The starting design is a 65-residue minibinder that lays its third helix against a bacterial CMP/dCMP-type deaminase domain-containing protein.

Target sequence: MRRLIDFTARSMRTDRPVPFGCAIYYEKTGKLLVQALNAVVREHDPSSHAEVKAIRLATRRLKQLSLAGYTLYTTCEPCPMCMSAALWTGLDRVVYGATIEQCNRHCRQIQISAREVANRSDMVCEVDGPLLGEECYKLFTHPNMLRAFRDWPTRRRGSRKTG

Starting design: NLVDEVEAVKAEFRQNPTEETEKKIQELKEKIEAELDKESDEDDAEDLFFLLFEVEELIDKAKRR

The two are predicted to dock like this:
């Protein structure tokens, strides 16, 4: 998780800061398969959350549909769409940092927990978290990220562009 | 190296982007993806994934022009 926080934090120095990062590791060796950041804006795709982006990169790199044996790390608890995508891949485990409630303070969230989604499925995937939740939440409160939220597609009411 | 190539293309795009500039961006994305297939060091892989993010941002900026 700490490596993913550092990776995601690098975006704070760019023109498009994002607090949503995802990494996928092979559990047996601890080898990194992919890292990705939220791509919703740059891909013009509301489904391109960090988790979905990472999954697409992972399955393409492996040239296979299955991610069995892999663990997904994400800076924010996956929404119902992302948790469902994880379930379809056969990922062994999902580990999240900040909670949906914490992220909902800054941008609108579907308030259905990742564990609730996983428990409603016959597809087995462990859901662990929060892990380093406060450190992950600092990505949302970084000064550059707070400015960027003013133009965020699902920003909370009352945010507006300055300048 | 790829870091220098990305920085050069960012500078070129900032000054006077052309059709050749956009082609270079797409070629850089392919080079980064190919290098990722060969990479085994985690620090180097993380850097390549971040370069991929930056190049994808440039592709978006090119489409918005």
């Amino acid at each position: 998780m700490r490596r993913l926080i550092d990776f995601t934090a690098r975006s704070m120095r760019t023109d498009r800061p994002v607090p949503f990062g995802c990494a996928i590791y092979y559990e047996k060796t601890g080898k990194l398969l992919v890292q990705a950041l939220n791509a919703v804006v740059r891909e013009h795709d509301p489904s391109s959350h960090a988790e979905v982006k990472a999954i697409r990169l992972a399955t393409r790199r492996l040239k296979q549909l299955s991610l069995a044996g892999y663990t997904l790390y994400t800076t924010c608890e996956p929404c119902p769409m992302c948790m469902s995508a994880a379930l379809w891949t056969g990922l062994d485990r999902v580990v999240y940092g900040a909670t949906i409630e914490q992220c909902n303070r800054h941008c609108r969230q579907i308030q259905i927990s990742a564990r609730e989604v996983a428990n409603r499925s016959d597809m087995v995937c462990e859901v662990d978290g929060p892990l380093l939740g406060e450190e992950c939440y600092k990505l949302f409160t970084h000064p550059n990220m707070l400015r960027a939220f003013r133009d965020w597609p699902t920003r909370r009411r009352g945010s507006r562009k300055t300048g | 190296n790829l870091v220098d190539e990305v920085e050069a293309v960012k500078a070129e795009f900032r000054q006077n982007p052309t059709e050749e500039t956009e082609k270079k961006i797409q070629e850089l994305k392919e080079k980064i993806e190919a290098e990722l297939d060969k990479e085994s060091d985690e620090d180097d892989a993380e850097d390549l994934f971040f370069l991929l993010f930056e190049v994808e941002e440039l592709i978006d900026k090119a489409k918005r022009r």

In the middle of that helix, binder Phe49, Phe50 and Phe53 cover a target patch that includes Phe7, Val34 and Leu37. On either side, acidic binder residues pair with target Arg3, Arg10, Arg16, Arg42 and Lys53, while the second helix reaches target Arg61. However plausible, all structures and binding effects here are computed, not measured. Each trial modifies the best design so far, called the incumbent.

## Trial 1: positions 56 and 64

Problem: Is changing glutamate 56 to leucine and arginine 64 to lysine predicted to strengthen or weaken binding?

Solution: It is predicted to weaken it greatly. Binder Glu56 forms salt bridges with target Arg42 and Lys53, which leucine cannot make, and binder Arg64 hydrogen-bonds to target His44. The variant has no reliable placement, so blaming the lost charge is only an inference.

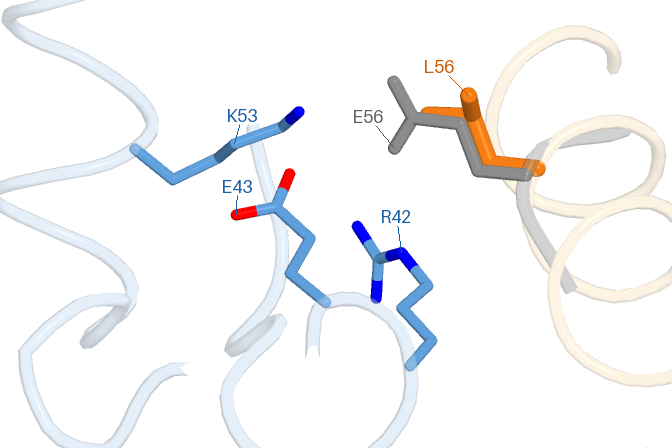
Glutamate 56 to leucine, overlaid on the earlier pose, with the old side chain gray, the new one orange and target Arg42, Glu43 and Lys53 blue. In every panel, a dashed line is a polar contact in that particular model; the text follows the consensus of the predictions, so the two can differ.

## Trial 2: positions 46 and 49

Problem: Does changing glutamate 46 to threonine and phenylalanine 49 to aspartate compromise recognition of the target?

Solution: Yes, predicted recognition suffers badly. Binder Thr46 hydrogen-bonds to target Arg3 and Gln35 but lacks glutamate's salt bridge to that arginine. Binder Asp49 gains a bridge to target Arg61 while giving up the ring's contacts with target Leu32, Leu33 and Val34. The new charge pair apparently cannot repay these losses.

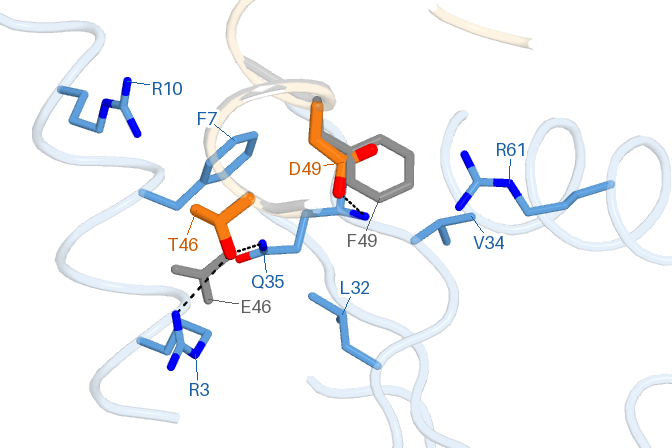
Phenylalanine 49 to aspartate and glutamate 46 to threonine, with target Arg3, Phe7, Gln35 and Arg61.

## Trial 3: positions 60 and 61

Problem: Does the variant with aspartate 60 to glutamate and lysine 61 to valine outperform the incumbent?

Solution: No, it is predicted to underperform. Binder Asp60 and Lys61 pair with target Arg16 and Asp15, respectively. Afterwards, the longer Glu60 lies against target Glu43, another acid, and Val61 finds no lasting partner. Poorer charge matching is the likely cause.

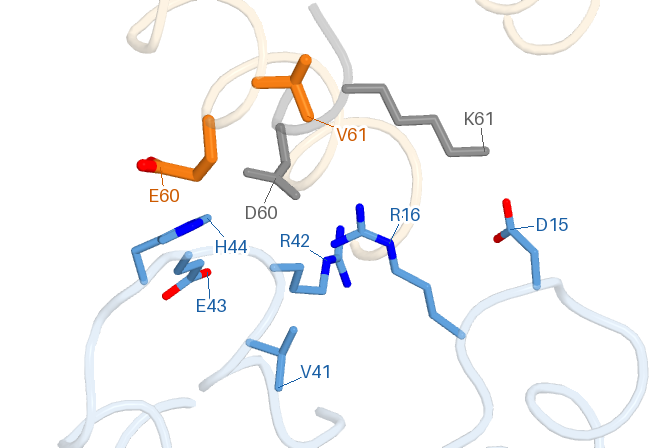
Aspartate 60 to glutamate and lysine 61 to valine, with target Asp15, Arg16, Arg42 and Glu43.

## Trial 4: positions 40 and 45

Problem: What is the verdict on serine 40 to aspartate with alanine 45 to leucine: tighter, looser or the same?

Solution: Predicted binding is tighter, and both replacements are carried forward. Binder loop position 40, previously unengaged, forms a salt bridge with target Lys31. Where Ala45 only grazes target Leu32, the larger Leu45 rests against target Leu32 and Arg61. That arginine also trades a bridge with binder Asp37 for a backbone hydrogen bond with binder Glu39. The added charge pair, the fuller packing or both could explain the gain.

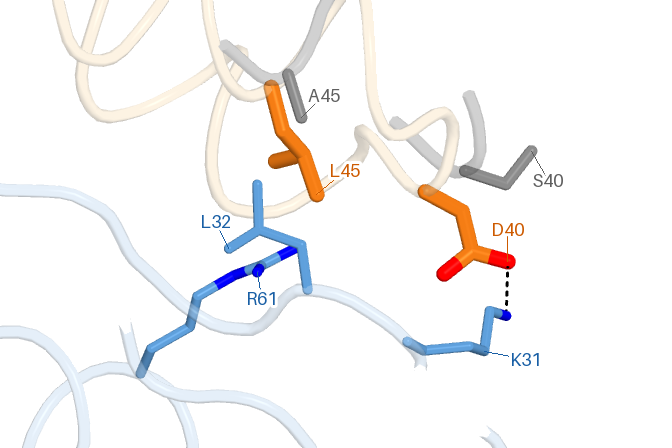
Alanine 45 to leucine and serine 40 to aspartate, with target Lys31, Leu32 and Arg61.

## Trial 5: positions 45 and 50

Problem: If leucine 45 to serine and phenylalanine 50 to aspartate were the only differences from the incumbent, would binding remain the same?

Solution: No, it is expected to fall sharply. Binder Phe50 sits among target Phe7, Arg10, Ser11, Thr14 and Leu37, and binder Leu45 covers target Leu32. Small polar side chains probably leave both sites underfilled, though no dependable pose emerges to confirm it.

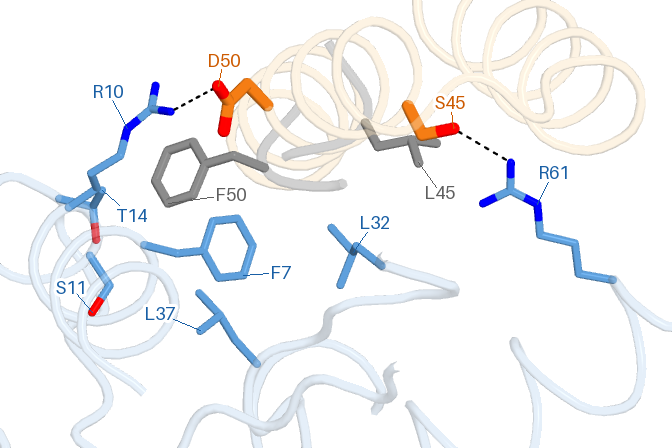
Phenylalanine 50 to aspartate and leucine 45 to serine, with target Phe7, Arg10, Leu32 and Arg61.

## Trial 6: positions 39 and 49

Problem: What happens to binding with glutamate 39 to lysine and phenylalanine 49 to glutamine?

Solution: Modelled binding deteriorates severely, and the binder's position becomes uncertain. Binder Glu39 meets target Arg61 through its backbone, which lysine could in principle do too. Binder Phe49 contacts target Phe7, Val34, Gln35 and Leu57, a mostly hydrophobic site that probably suits glutamine poorly. The charge reversal near an arginine may also contribute.

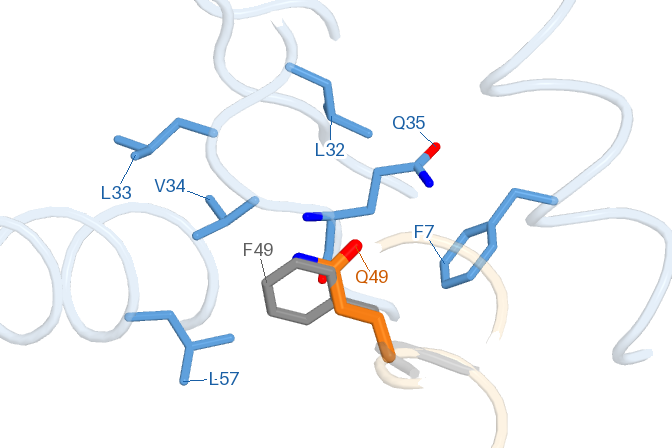
Phenylalanine 49 to glutamine, with target Phe7, Val34, Gln35 and Leu57.

## Trial 7: positions 42 and 45

Problem: Is changing glutamate 42 to histidine and leucine 45 to glutamine predicted to strengthen or weaken binding?

Solution: It is predicted to weaken it greatly. Binder His42 still touches target Arg3, Tyr25 and Leu32, but without glutamate's salt bridge to the arginine or hydrogen bond to the tyrosine. Binder Gln45 keeps target Leu32 and loses target Arg61. Occupying these sites seems insufficient without matching their chemistry.

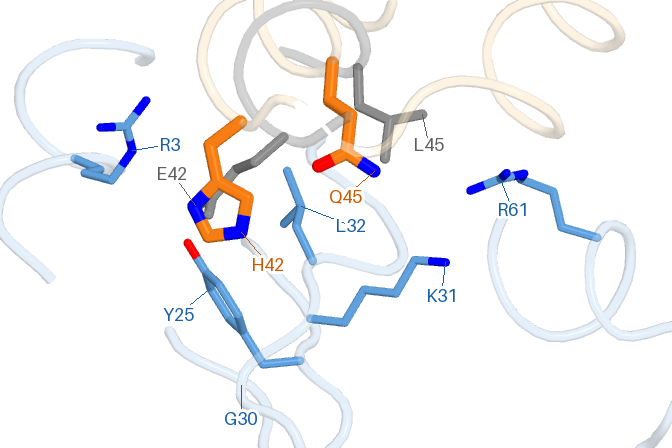
Glutamate 42 to histidine and leucine 45 to glutamine, with target Arg3, Tyr25, Leu32 and Arg61.

## Trial 8: positions 42 and 50

Problem: Does changing glutamate 42 to arginine and phenylalanine 50 to leucine compromise recognition?

Solution: Yes, computed recognition is heavily compromised, with no trustworthy bound arrangement. The new arginine would put a positive charge where binder Glu42 pairs with target Arg3. Leucine stays hydrophobic but offers target Phe7 and its neighbours less surface than a ring does. Either could be responsible.

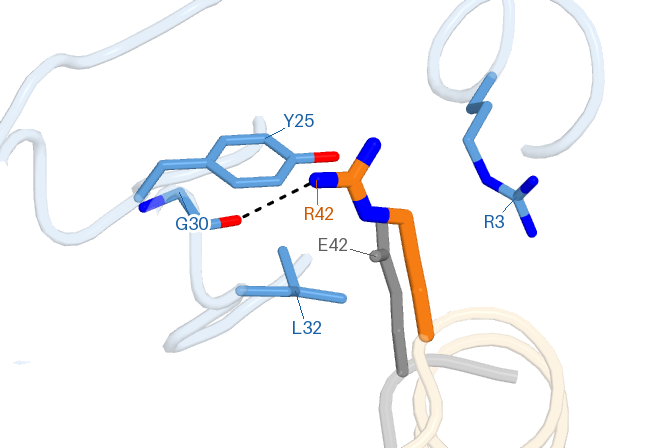
Glutamate 42 to arginine, with target Arg3, Tyr25 and Leu32.

## Trial 9: positions 36 and 60

Problem: Does the variant with leucine 36 to isoleucine and aspartate 60 to tyrosine outperform the incumbent?

Solution: Yes, it is predicted to outperform it, and both replacements are kept. Binder Ile36 preserves the backbone hydrogen bond to target Arg61. The incumbent's Asp60 leans only on target Arg42, whereas Tyr60 spreads across target Val41, Arg42 and His44, although binder Arg64 loses its hydrogen bond to that histidine. The ring's broader coverage is a plausible reason, but neither replacement is tested alone.

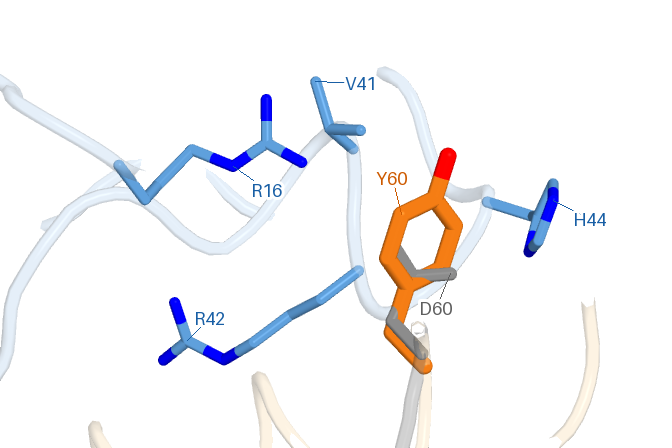
Aspartate 60 to tyrosine, with target Val41, Arg42 and His44.

## Trial 10: positions 21 and 63

Problem: What is the verdict on threonine 21 to valine with lysine 63 to glutamine: tighter, looser or the same?

Solution: Predicted binding is about the same, so the incumbent stays. Binder position 21 has no lasting target contact before or after, and position 63 goes from none to merely brushing target His44. Both seem too peripheral for these replacements to matter much.

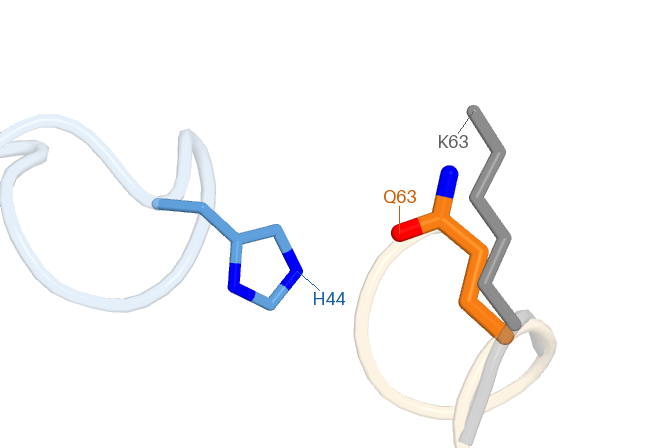
Lysine 63 to glutamine, with target His44.

## Trial 11: positions 36 and 60

Problem: If isoleucine 36 to phenylalanine and tyrosine 60 to glutamine were the only differences from the incumbent, would binding remain the same?

Solution: No, it is predicted to drop steeply. Glutamine lacks the flat ring that binder Tyr60 lays over target Val41, Arg42 and His44. A bulkier residue 36 might also shift the backbone that bonds to target Arg61. Without a settled pose, both ideas are tentative.

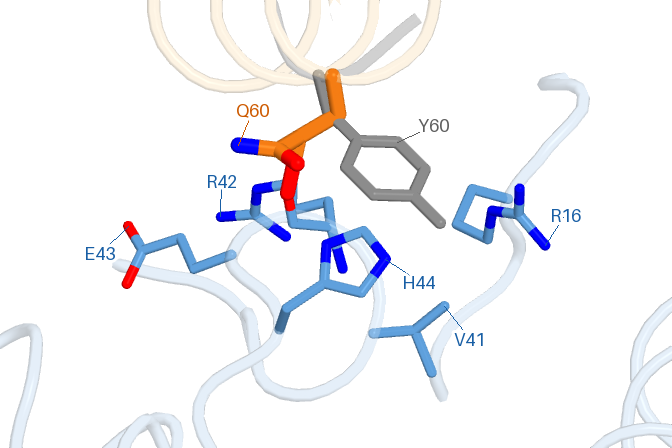
Tyrosine 60 to glutamine, with target Val41, Arg42 and His44.

## Trial 12: positions 36 and 61

Problem: What happens to binding with isoleucine 36 to aspartate and lysine 61 to tyrosine?

Solution: It is expected to deteriorate greatly, and the variant cannot be placed reliably. Tyrosine cannot reproduce the salt bridge from binder Lys61 to target Asp15. Aspartate, charged and a poor helix former, may unsettle the binder's second helix where it meets target Arg61.

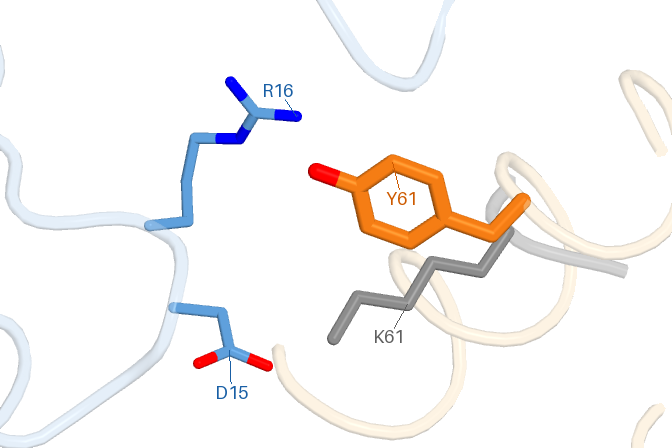
Lysine 61 to tyrosine, overlaid on the earlier pose, with target Asp15 and Arg16.

## Trial 13: positions 45 and 49

Problem: Is changing leucine 45 to phenylalanine and phenylalanine 49 to valine predicted to strengthen or weaken binding?

Solution: It is predicted to weaken it severely. Both positions remain hydrophobic, which suggests that shape matters too. A ring at binder position 45 may crowd target Leu32 and Arg61, while valine may be too short to span target Phe7, Val34 and Leu57. The modelled complex is too uncertain to tell.

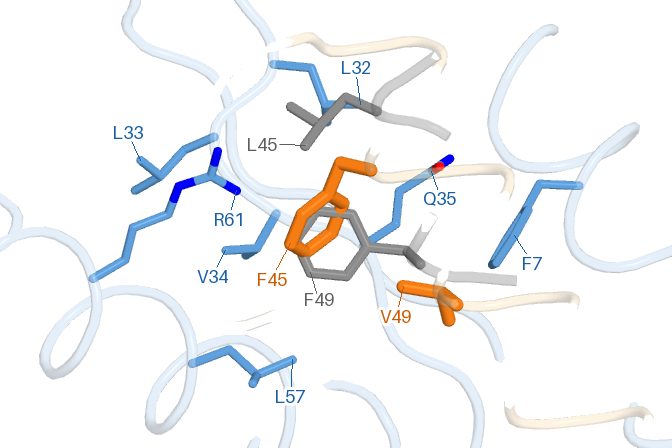
Leucine 45 to phenylalanine and phenylalanine 49 to valine, with target Phe7, Leu32, Val34, Leu57 and Arg61.

## Trial 14: positions 50 and 61

Problem: Does changing phenylalanine 50 to glutamate and lysine 61 to leucine compromise recognition?

Solution: Yes, predicted recognition is far poorer, and no convincing pose appears. The binder gives up both the ring against target Phe7, Arg10, Ser11 and Thr14 and the charge that pairs with target Asp15. Even beside an arginine, an acid is probably a poor substitute for that ring.

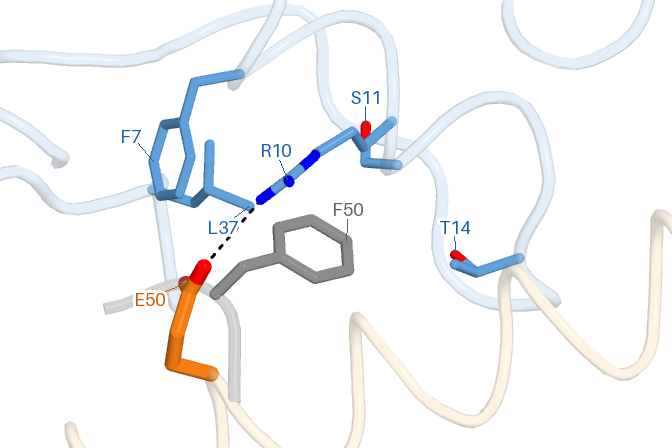
Phenylalanine 50 to glutamate, with target Phe7, Arg10, Ser11 and Thr14.

## Trial 15: positions 36 and 56

Problem: Does the variant with isoleucine 36 to glutamate and glutamate 56 to tyrosine outperform the incumbent?

Solution: No, it is predicted to underperform by a wide margin, and its placement is unresolved. Like leucine earlier, tyrosine cannot supply binder Glu56's salt bridges to target Arg42 and Lys53. Binder Ile36 meets target Arg61 through its backbone, so the contacts do not explain what its replacement contributes.

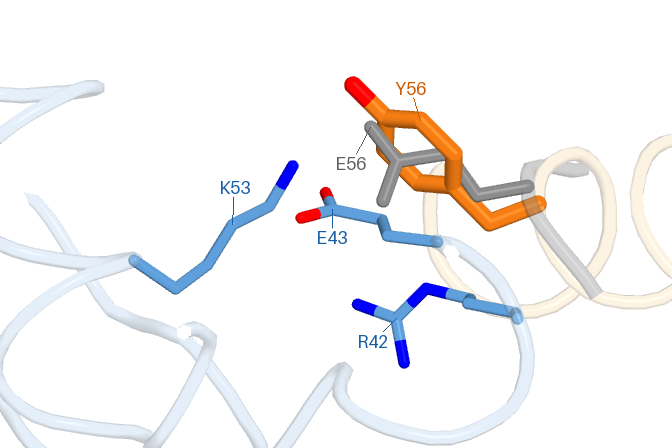
Glutamate 56 to tyrosine, with target Arg42, Glu43 and Lys53.

## Trial 16: positions 45 and 50

Problem: What is the verdict on leucine 45 to isoleucine with phenylalanine 50 to leucine: tighter, looser or the same?

Solution: Predicted binding is much looser, with no dependable pose. Isoleucine branches nearer the backbone and may fit target Leu32 and Arg61 less well. Leucine probably covers less of target Phe7, Arg10, Ser11 and Thr14 than binder Phe50 does.

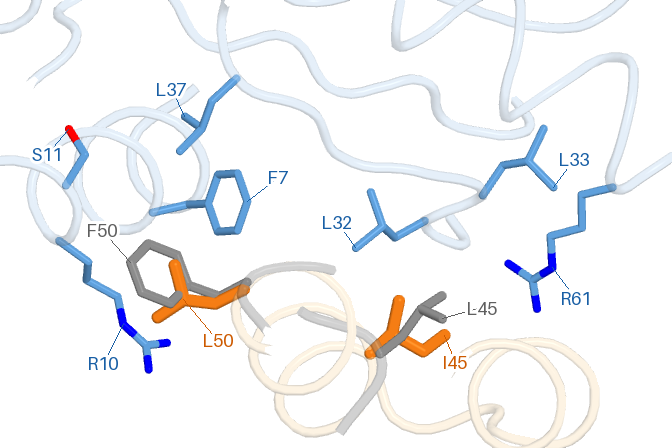
Phenylalanine 50 to leucine and leucine 45 to isoleucine, with target Phe7, Arg10, Leu32 and Arg61.

## The resulting design

The best design overall comes from trial 9 and carries leucine 36 to isoleucine, serine 40 to aspartate, alanine 45 to leucine and aspartate 60 to tyrosine. It is predicted to bind far better than the start, with a confidently modelled interface.

Final design: NLVDEVEAVKAEFRQNPTEETEKKIQELKEKIEAEIDKEDDEDDLEDLFFLLFEVEELIYKAKRR

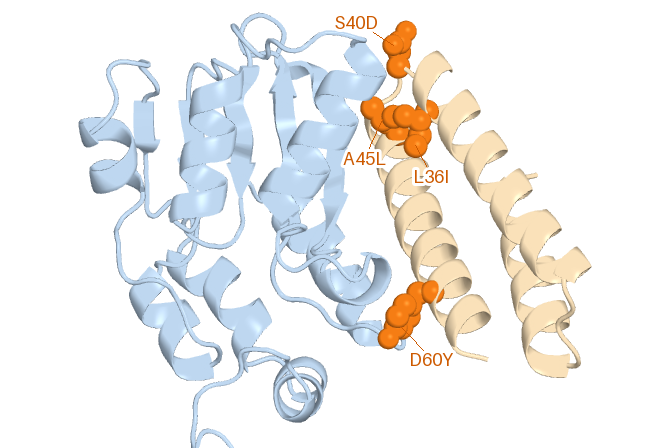
The whole final complex, with the target pale blue, the binder pale orange and the side chains that differ from the start as orange spheres.

## What this target wants

The predictions favor a helix with a closely fitted hydrophobic centre: leucine at binder position 45 against target Leu32, and phenylalanines at 49 and 50 around target Phe7. Binder Phe53 extends this patch but is never varied. Further along, they favor tyrosine at binder position 60, over target Val41, Arg42 and His44.

Around that centre, they favor complementary charges: binder Glu42 and Glu46 for target Arg3, binder Glu56 for target Arg42 and Lys53, and binder Lys61 for target Asp15. Binder Asp43, Asp47 and Glu57 add salt bridges whose importance is untested. Binder Ile36 and Glu39 hold target Arg61 through their backbones. Binder Asp40 is retained, although its bridge to target Lys31 is absent from the final model.

The predictions disfavor polar or smaller residues in the centre, reshaping binder Leu45, neutralizing or reversing the paired charges, and an acid or aromatic ring at binder position 36. Because every trial makes two replacements, each single-position preference remains an inference.